Side-chain swaps in a nanobody against a bacterial response regulator

The target is a DNA-binding response regulator from a Desulfobacteraceae bacterium, possibly a single domain of it: MPPKRKIRVIVVDDETHVRTLIKSVISTMNCDIVGEAGNGRDAVSLFDELKPNMMLLDINMPLKSGKQALSEIKKTHPNAFIIMLTSLTDRETIEDCMALGASGLIRKDLPLDDMREVIKQTWKAYRESLQ

The starting binder is a nanobody, numbered sequentially along its chain: QVQLVETGGGLVQAGGSLRLSCAASGRTFAMITMAWFRQAPGTEREFVALIRIGGKTDYADSVKGRFVISRDNDKNMAYLQMNSLKSEDTAIYYCGAAYFYYGASYFGAKNVDYWGQGTQVTVSS

In silico complex, binder last:
């Protein structure tokens, strides 16, 4: 049987150790890391160039914030699947990301099993919405 | 806005069973923790049970072995199966959800981002 197609993922966070952690989680799933960025400007450029299936996008970054990047990407890619990464825990952050069209939100300090399950469930719901 | 709606409360004789349901609607971000709390008159709202999106559960000592929490992540539902009910289980039961909370060893009412309206459970002797 042919192998299932891997999900192409871009990881965006201005801290290298966070990108490494997230990539380790993604590597336990049927995914390929096709790009990385450390700021929102590069995130927008990479999304357009690489057209990934999924982007994991940090909120607080230099040059252009994750919220700004999310907004710009959603304008040109309305069906973009973007999960926001955050250290913030307040309701305002959740509501802002929802209003901007984020597909999900993950605290960076989640246990790896919880993080994988959030990604899995969010992706499943997205795929079902496309059918 | 996220809304949580509890159903399944009612009057039941001691030793009986009830199943509570909690339906989440509105915004659809994954809820890391879903939980049940309860409040009897003149008391503070107390923790009953929780279930994390990854399946880990925890229970208050007073309900261990009698109550079973479960969730259906695809439907954004949580359930509380309450067996061997006692009169001291009489309370308003509240569903709670947290989008972000990851507690190492403690999950309390302050960690809940959204609450349901509550459903009355009355256990008669």
């Amino acid at each position: 049987m042919p192998p299932k197609r891997k999900i192409r993922v871009i990881v965006v966070d201005d801290e290298t150790h966070v990108r490494t952690l997230i990539k380790s989680v993604i590597s336990t799933m049927n995914c390929d890391i096709v790009g990385e960025a450390g700021n929102g400007r590069d995130a927008v450029s990479l999304f357009d160039e690489l057209k990934p299936n999924m982007m994991l996008l940090d909120i607080n970054m230099p040059l252009k914030s994750g919220k700004q990047a999310l907004s710009e990407i959603k304008k040109t890619h309305p069906n973009a699947f973007i999960i926001m990464l955050t250290s913030l825990t307040d309701r305002e952050t959740i509501e802002d990301c929802m209003a901007l069209g984020a597909s999900g939100l993950i605290r960076k300090d989640l246990p790896l099993d919880d993080m994988r399950e959030v990604i899995k469930q969010t992706w499943k719901a997205y795929r079902e919405s496309l059918q | 806005q996220v809304q949580l709606v509890e159903t399944g409360g009612g009057l039941v004789q001691a030793g009986g069973s009830l199943r509570l349901s909690c339906a989440a609607s509105g915004r659809t971000f994954a809820m890391i923790t879903m939980a049940w709390f309860r409040q009897a008159p003149g008391t503070e709202r107390e923790f009953v049970a929780l279930i994390r999106i990854g399946g880990k559960t925890d229970y208050a000592d007073s309900v261990k072995g009698r109550f079973v929490i479960s969730r259906d992540n695809d439907k954004n539902m949580a359930y509380l199966q309450m067996n061997s009910l006692k009169s001291e289980d009489t309370a308003i039961y509240y569903c709670g959800a947290a989008y972000f909370y990851y507690g190492a060893s403690y999950f309390g009412a302050k960690n809940v981002d959204y609450w349901g309206q509550g459903t009355q459970v009355t256990v008669s002797s």

Every structure and every verdict on binding here comes from computation, with no experimental measurement behind it.

The first swap is I53A, in the binder's CDR2, where isoleucine rests against D114, E117, V118 and Q121 on a target helix. The variant scores below the starting design, and the model can no longer place the binder with confidence. Alanine is probably too short to cover this stretch of helix.

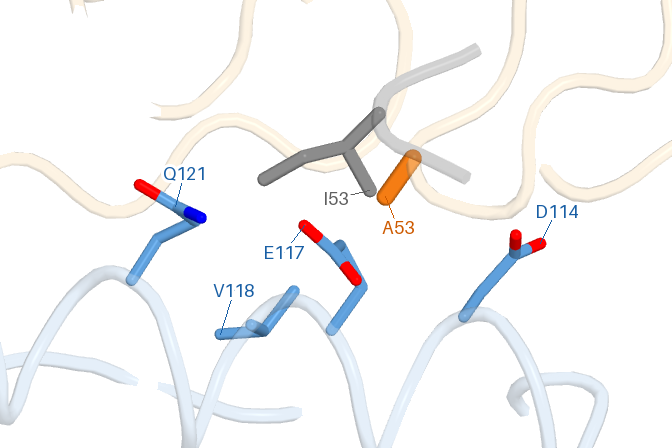
I53A beside target D114, E117, V118 and Q121, with the old side chain gray, the new one orange and target residues blue. Dashes in these pictures mark polar contacts in a single prediction; the discussion ignores those that don't recur across predictions.

F29Q changes a CDR1 phenylalanine that lies against target I94, C97, M98 and the stretch from A102 to L105. The predicted effect is negative, again with no reliable binding arrangement. That patch is largely nonpolar, so a polar amide is probably a poor substitute for the ring.

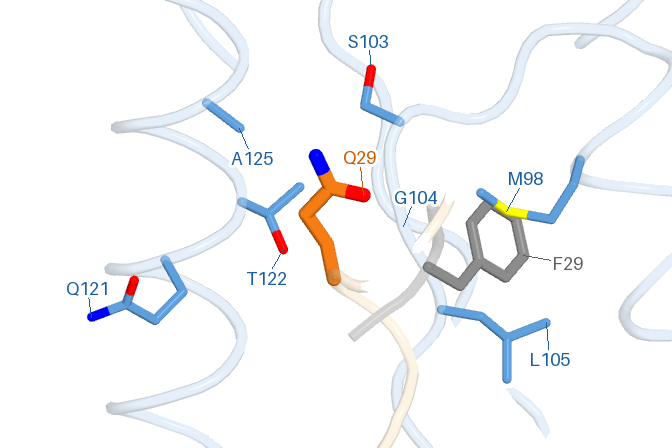
F29Q with target M98, S103, G104, L105 and T122.

G54A adds a methyl group in CDR2, where glycine only grazes target D114 and E117. The modelled interface improves, making this the best design so far. A54 sits against target D113 and D114, and its backbone hydrogen-bonds to D114. Elsewhere, binder Y114 gains a hydrogen bond to target E95, while binder F29 and Y99 give up some packing. The methyl may fill a small gap and steady the loop, since alanine is less flexible than glycine.

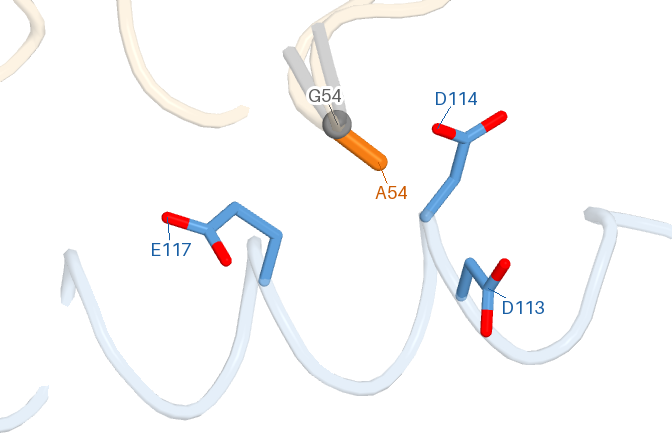
G54A with target D113, D114 and E117.

With A54 in place, I53M replaces the isoleucine, which now touches target D114 and E117. Computed binding goes down sharply, and the binder's placement becomes uncertain. Methionine is also hydrophobic and similar in size, so the compact, branched shape of isoleucine seems to matter.

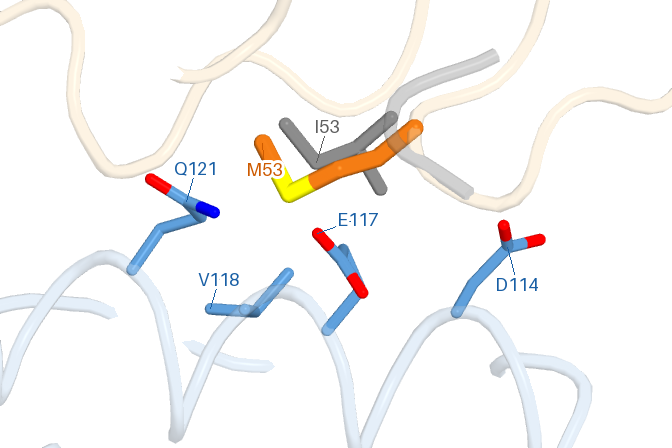
I53M with target D114, E117, V118 and Q121.

I53R puts a positive charge at the same spot, next to the target's acidic D114 and E117. This variant scores far below the best design so far. No dependable pose emerges, which suggests that possible salt bridges cannot make up for the fit of isoleucine.

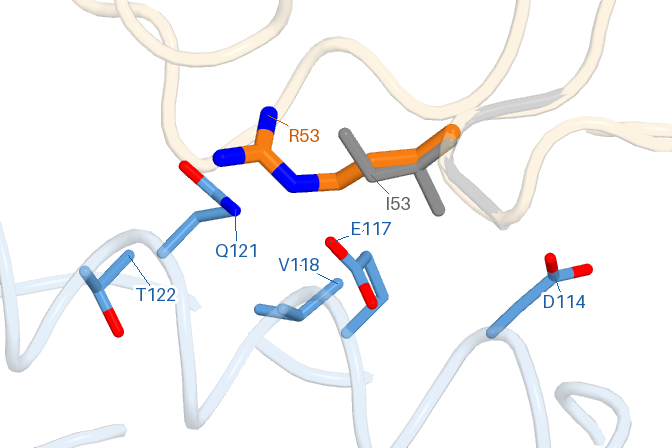
I53R, overlaid on the earlier design's pose, with target D114, E117, V118 and Q121.

In CDR3, F100M replaces a ring that lies against target I94 and the strand residues L105, I106 and R107. Computed binding is about the same, and the swap is not kept. Methionine retains these neighbours and also reaches target T89, so the site does not appear to need an aromatic ring.

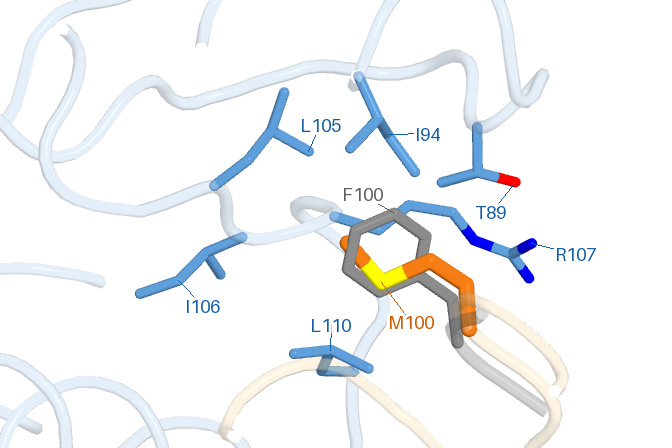
F100M with target T89, I94, L105, I106 and R107.

R27V shortens a CDR1 arginine that leans on target M98. The swap is predicted to weaken binding. Valine makes no lasting contact with the target, and binder Y102 also loses its packing against target D109. Arginine's long chain probably provides reach that valine lacks.

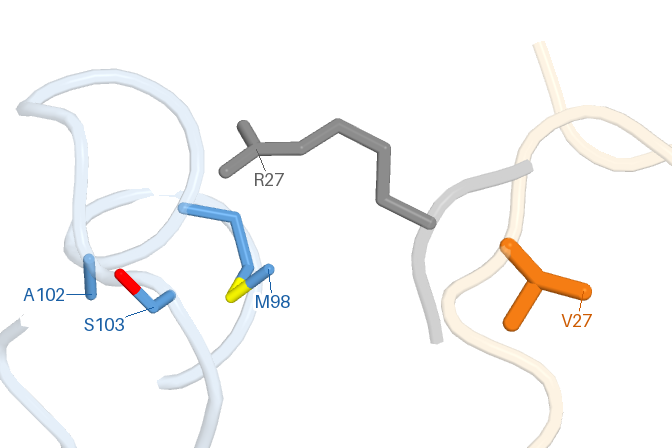
R27V with target M98, A102 and S103.

I53E brings a negative charge to where the binder's isoleucine meets target D114 and E117. The modelled interface deteriorates badly, leaving no trustworthy pose. Repulsion from those acids may contribute, but neutral and positive replacements also fare poorly, so losing isoleucine's shape is the likelier common cause.

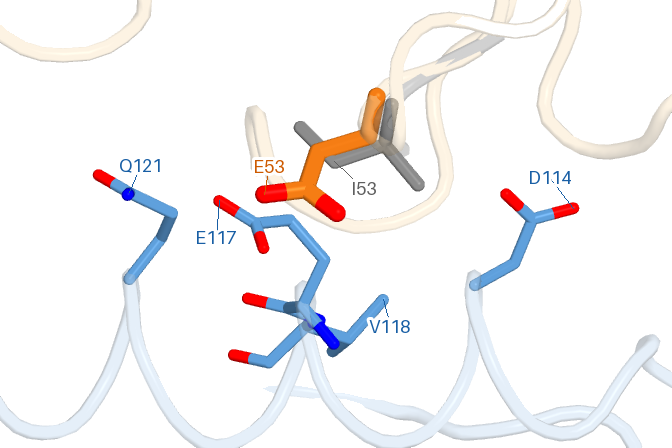
I53E, overlaid on the earlier design's pose, with target D114, E117, V118 and Q121.

F100Q puts an amide in place of the CDR3 ring beside target I94, L105, I106 and R107. The predicted effect is positive, and the swap is carried forward. Glutamine hydrogen-bonds to the target backbone at L105 and R107 while packing against I106, R107 and L110. Binder R52 also gains a salt bridge to target D113, although binder I53 loses touch with target D114. A strand's exposed backbone offers polar partners that the side chains of phenylalanine and methionine cannot use well, which probably explains glutamine's advantage.

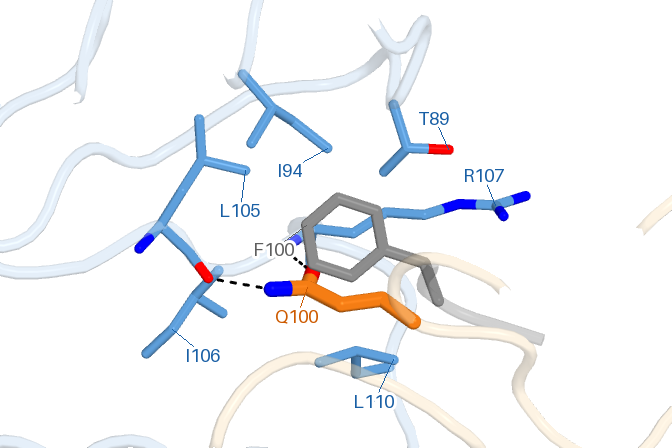
F100Q with target I94, L105, I106, R107 and L110.

Y102N, also in CDR3, replaces a tyrosine spread across target R107, D109, L110 and P111. Computed binding goes up, and this becomes the best design so far. Asparagine hydrogen-bonds to target D109, and binder I53 regains its contact with target D114. A small, well-placed polar group seems to suit this loop better than a broad ring.

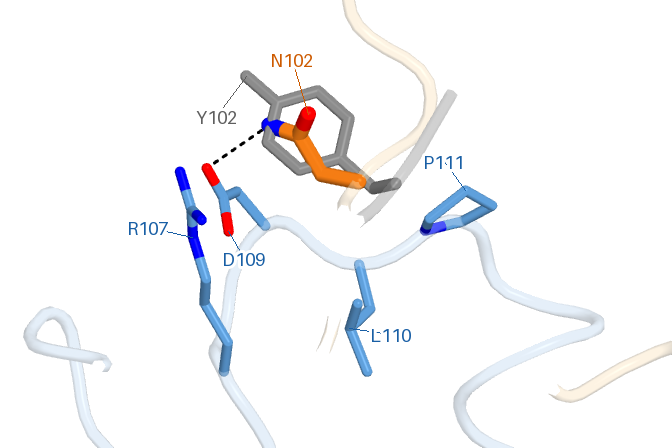
Y102N with target R107, D109, L110 and P111.

R52I removes a CDR2 arginine that touches target P111 and forms salt bridges with target D113 and D114. The predicted effect is strongly negative. Isoleucine keeps only packing against D114, and the binder shifts, trading some CDR1 contacts for others. The positive charge probably anchors CDR2 on this acidic part of the target.

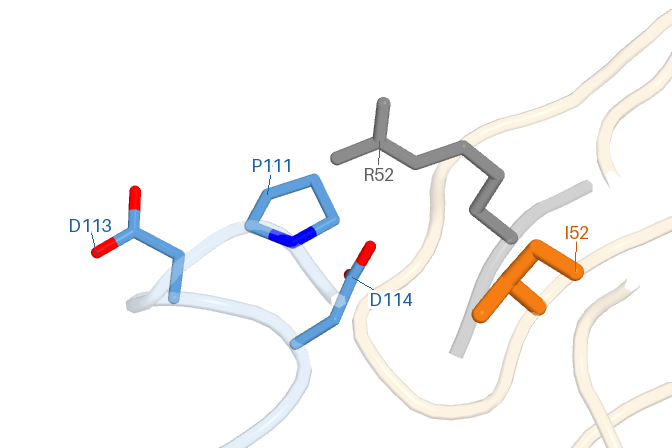
R52I with target P111, D113 and D114.

A54Y enlarges the binder alanine that sits against target D113 and D114 and bonds to D114 through its backbone. The variant scores far below the best design so far. Tyrosine still touches both aspartates, but the backbone hydrogen bond disappears, along with binder R52's salt bridge to target D113 and binder I53's contact with target E117. A site that welcomes a methyl apparently has no room for a ring.

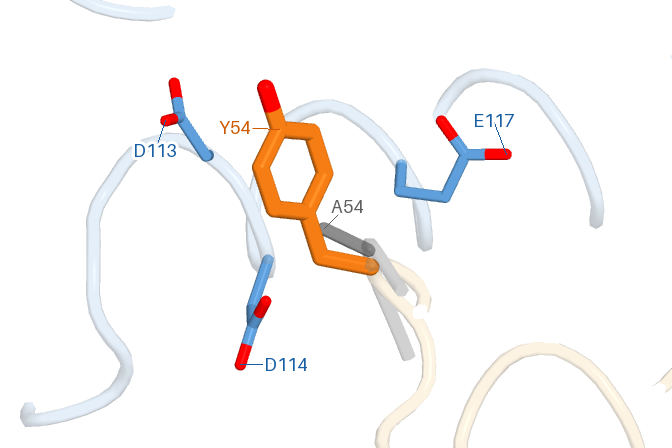
A54Y with target D113, D114 and E117.

D58E lengthens an acidic CDR2 residue that has no persistent contact with the target. The swap is predicted to strengthen binding and is kept. Glutamate makes no lasting contact either, and binder A30 loses its contact with target Q121. The contacts do not explain this gain.

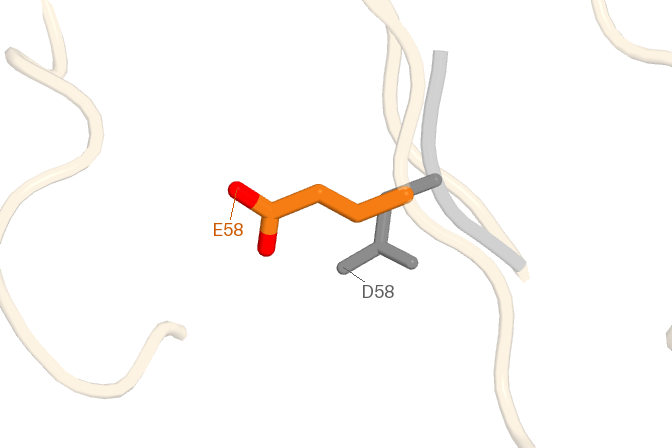
D58E, with no target residue close enough to be drawn.

I53R is now tried on the design carrying Q100, N102 and E58, where the isoleucine touches target D114, E117 and V118. Once more, computed binding goes down steeply and the model finds no convincing placement. The gains elsewhere do not seem to relax the need for isoleucine here.

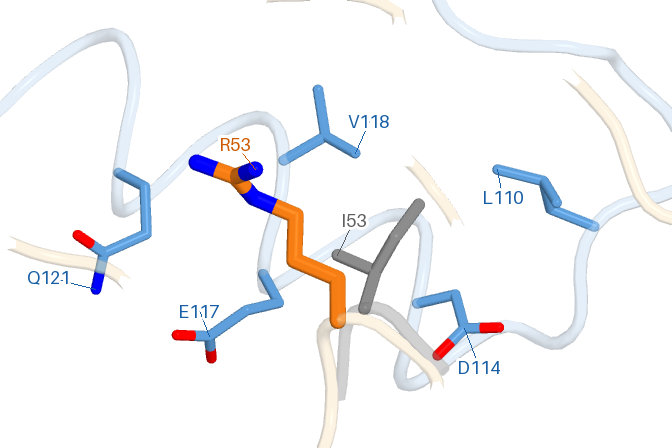
I53R, overlaid on the earlier design's pose, with target L110, D114, E117 and V118.

A54R offers a positive charge where the binder's alanine meets target D113 and D114. The modelled interface deteriorates severely. Arginine does form a salt bridge with target D113 and reaches E117, but the backbone hydrogen bond to D114 is lost. The binder shifts, and its T28 and M31 come away from target M98. As with tyrosine, bulk probably disturbs the close approach of CDR2, outweighing the favorable charge.

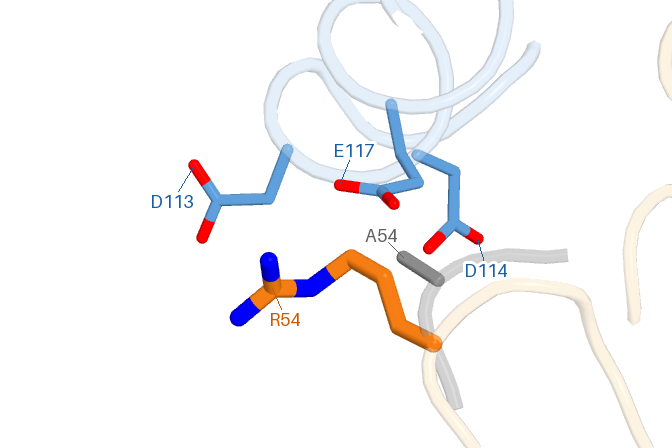
A54R with target D113, D114 and E117.

D113Y changes the binder's own D113, in CDR3, whose backbone hydrogen-bonds to target R91. This variant scores below the best design so far. Tyrosine keeps that bond, packs against target D90 and R91, and hydrogen-bonds to the backbone of target T89. However, neighbouring binder Y114 loses its packing on target R91 and its hydrogen bond to target E95. The new contacts appear to be worth less than those they displace.

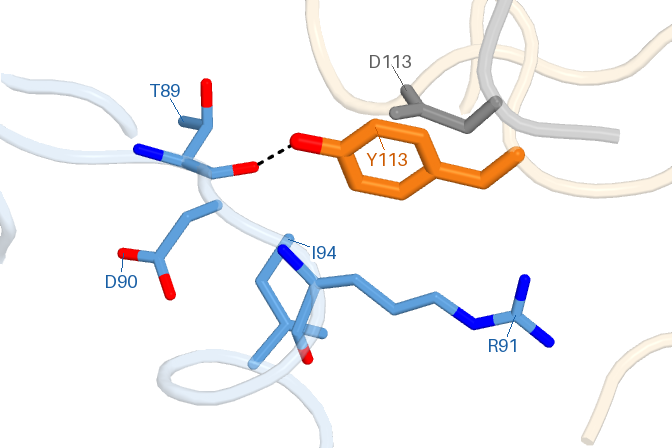
D113Y with target T89, D90, R91 and I94.

Y99R replaces a CDR3 tyrosine lying against target R91 and I94. The swap is predicted to weaken binding. Arginine still touches I94 and hydrogen-bonds to the backbone of target T89, but it brings its positive charge close to R91. The binder shifts and its CDR1 contacts rearrange, plausibly in response to that repulsion.

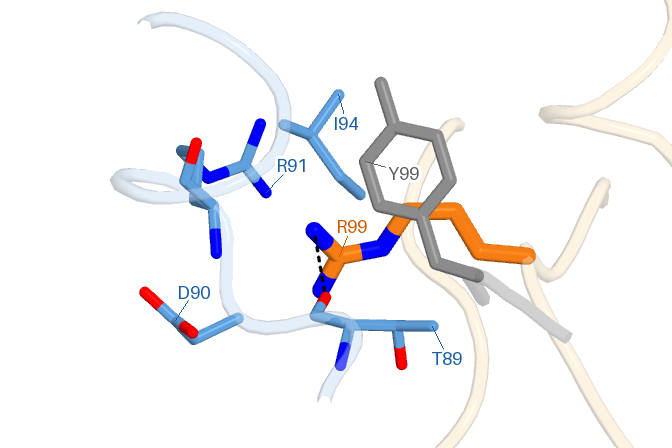
Y99R with target T89, D90, R91 and I94.

The best design overall carries G54A, D58E, F100Q and Y102N, scores far above the start, and has a confidently predicted interface: QVQLVETGGGLVQAGGSLRLSCAASGRTFAMITMAWFRQAPGTEREFVALIRIAGKTEYADSVKGRFVISRDNDKNMAYLQMNSLKSEDTAIYYCGAAYQYNGASYFGAKNVDYWGQGTQVTVSS

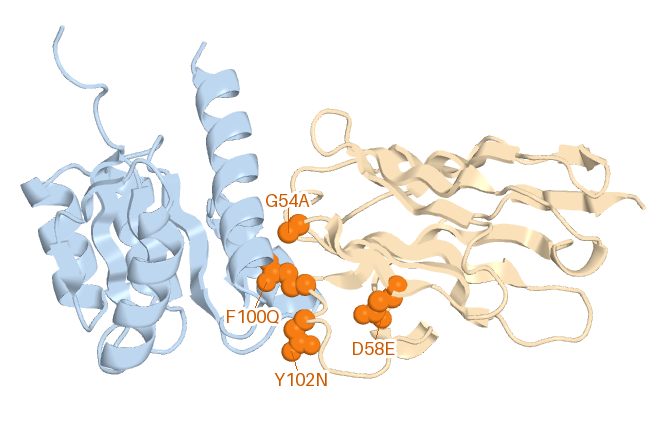
The whole final complex, with the target pale blue, the binder pale orange and the side chains changed from the start as orange spheres.

Against the target's acidic helix, from D113 to V118, the predictions favor a closely fitted CDR2. The binder needs arginine at 52 to pair with D114, the branched isoleucine at 53, and alanine at 54, small enough to let its backbone bond to D114. Binder N73 and D74 add polar contacts with target E117 and K124, though neither is varied here.

Along the target's strand and following loop, the predictions favor amides in CDR3: glutamine at 100 for the backbone of L105 and R107, and asparagine at 102 for D109. Around target R91, I94 and E95, they favor keeping binder Y99, D113 and Y114. In CDR1, they favor the long R27 reaching target M98, and phenylalanine over glutamine at 29, although F29 is no longer among the final design's contacts. Glutamate at 58 is preferred for reasons that remain unclear.

The changes to avoid, by these predictions, are replacing I53, removing the charge at 52, adding bulk at 54 or 113, and placing a positive charge beside target R91. A new salt bridge or hydrogen bond does not appear to pay when it costs the fit of the residues around it.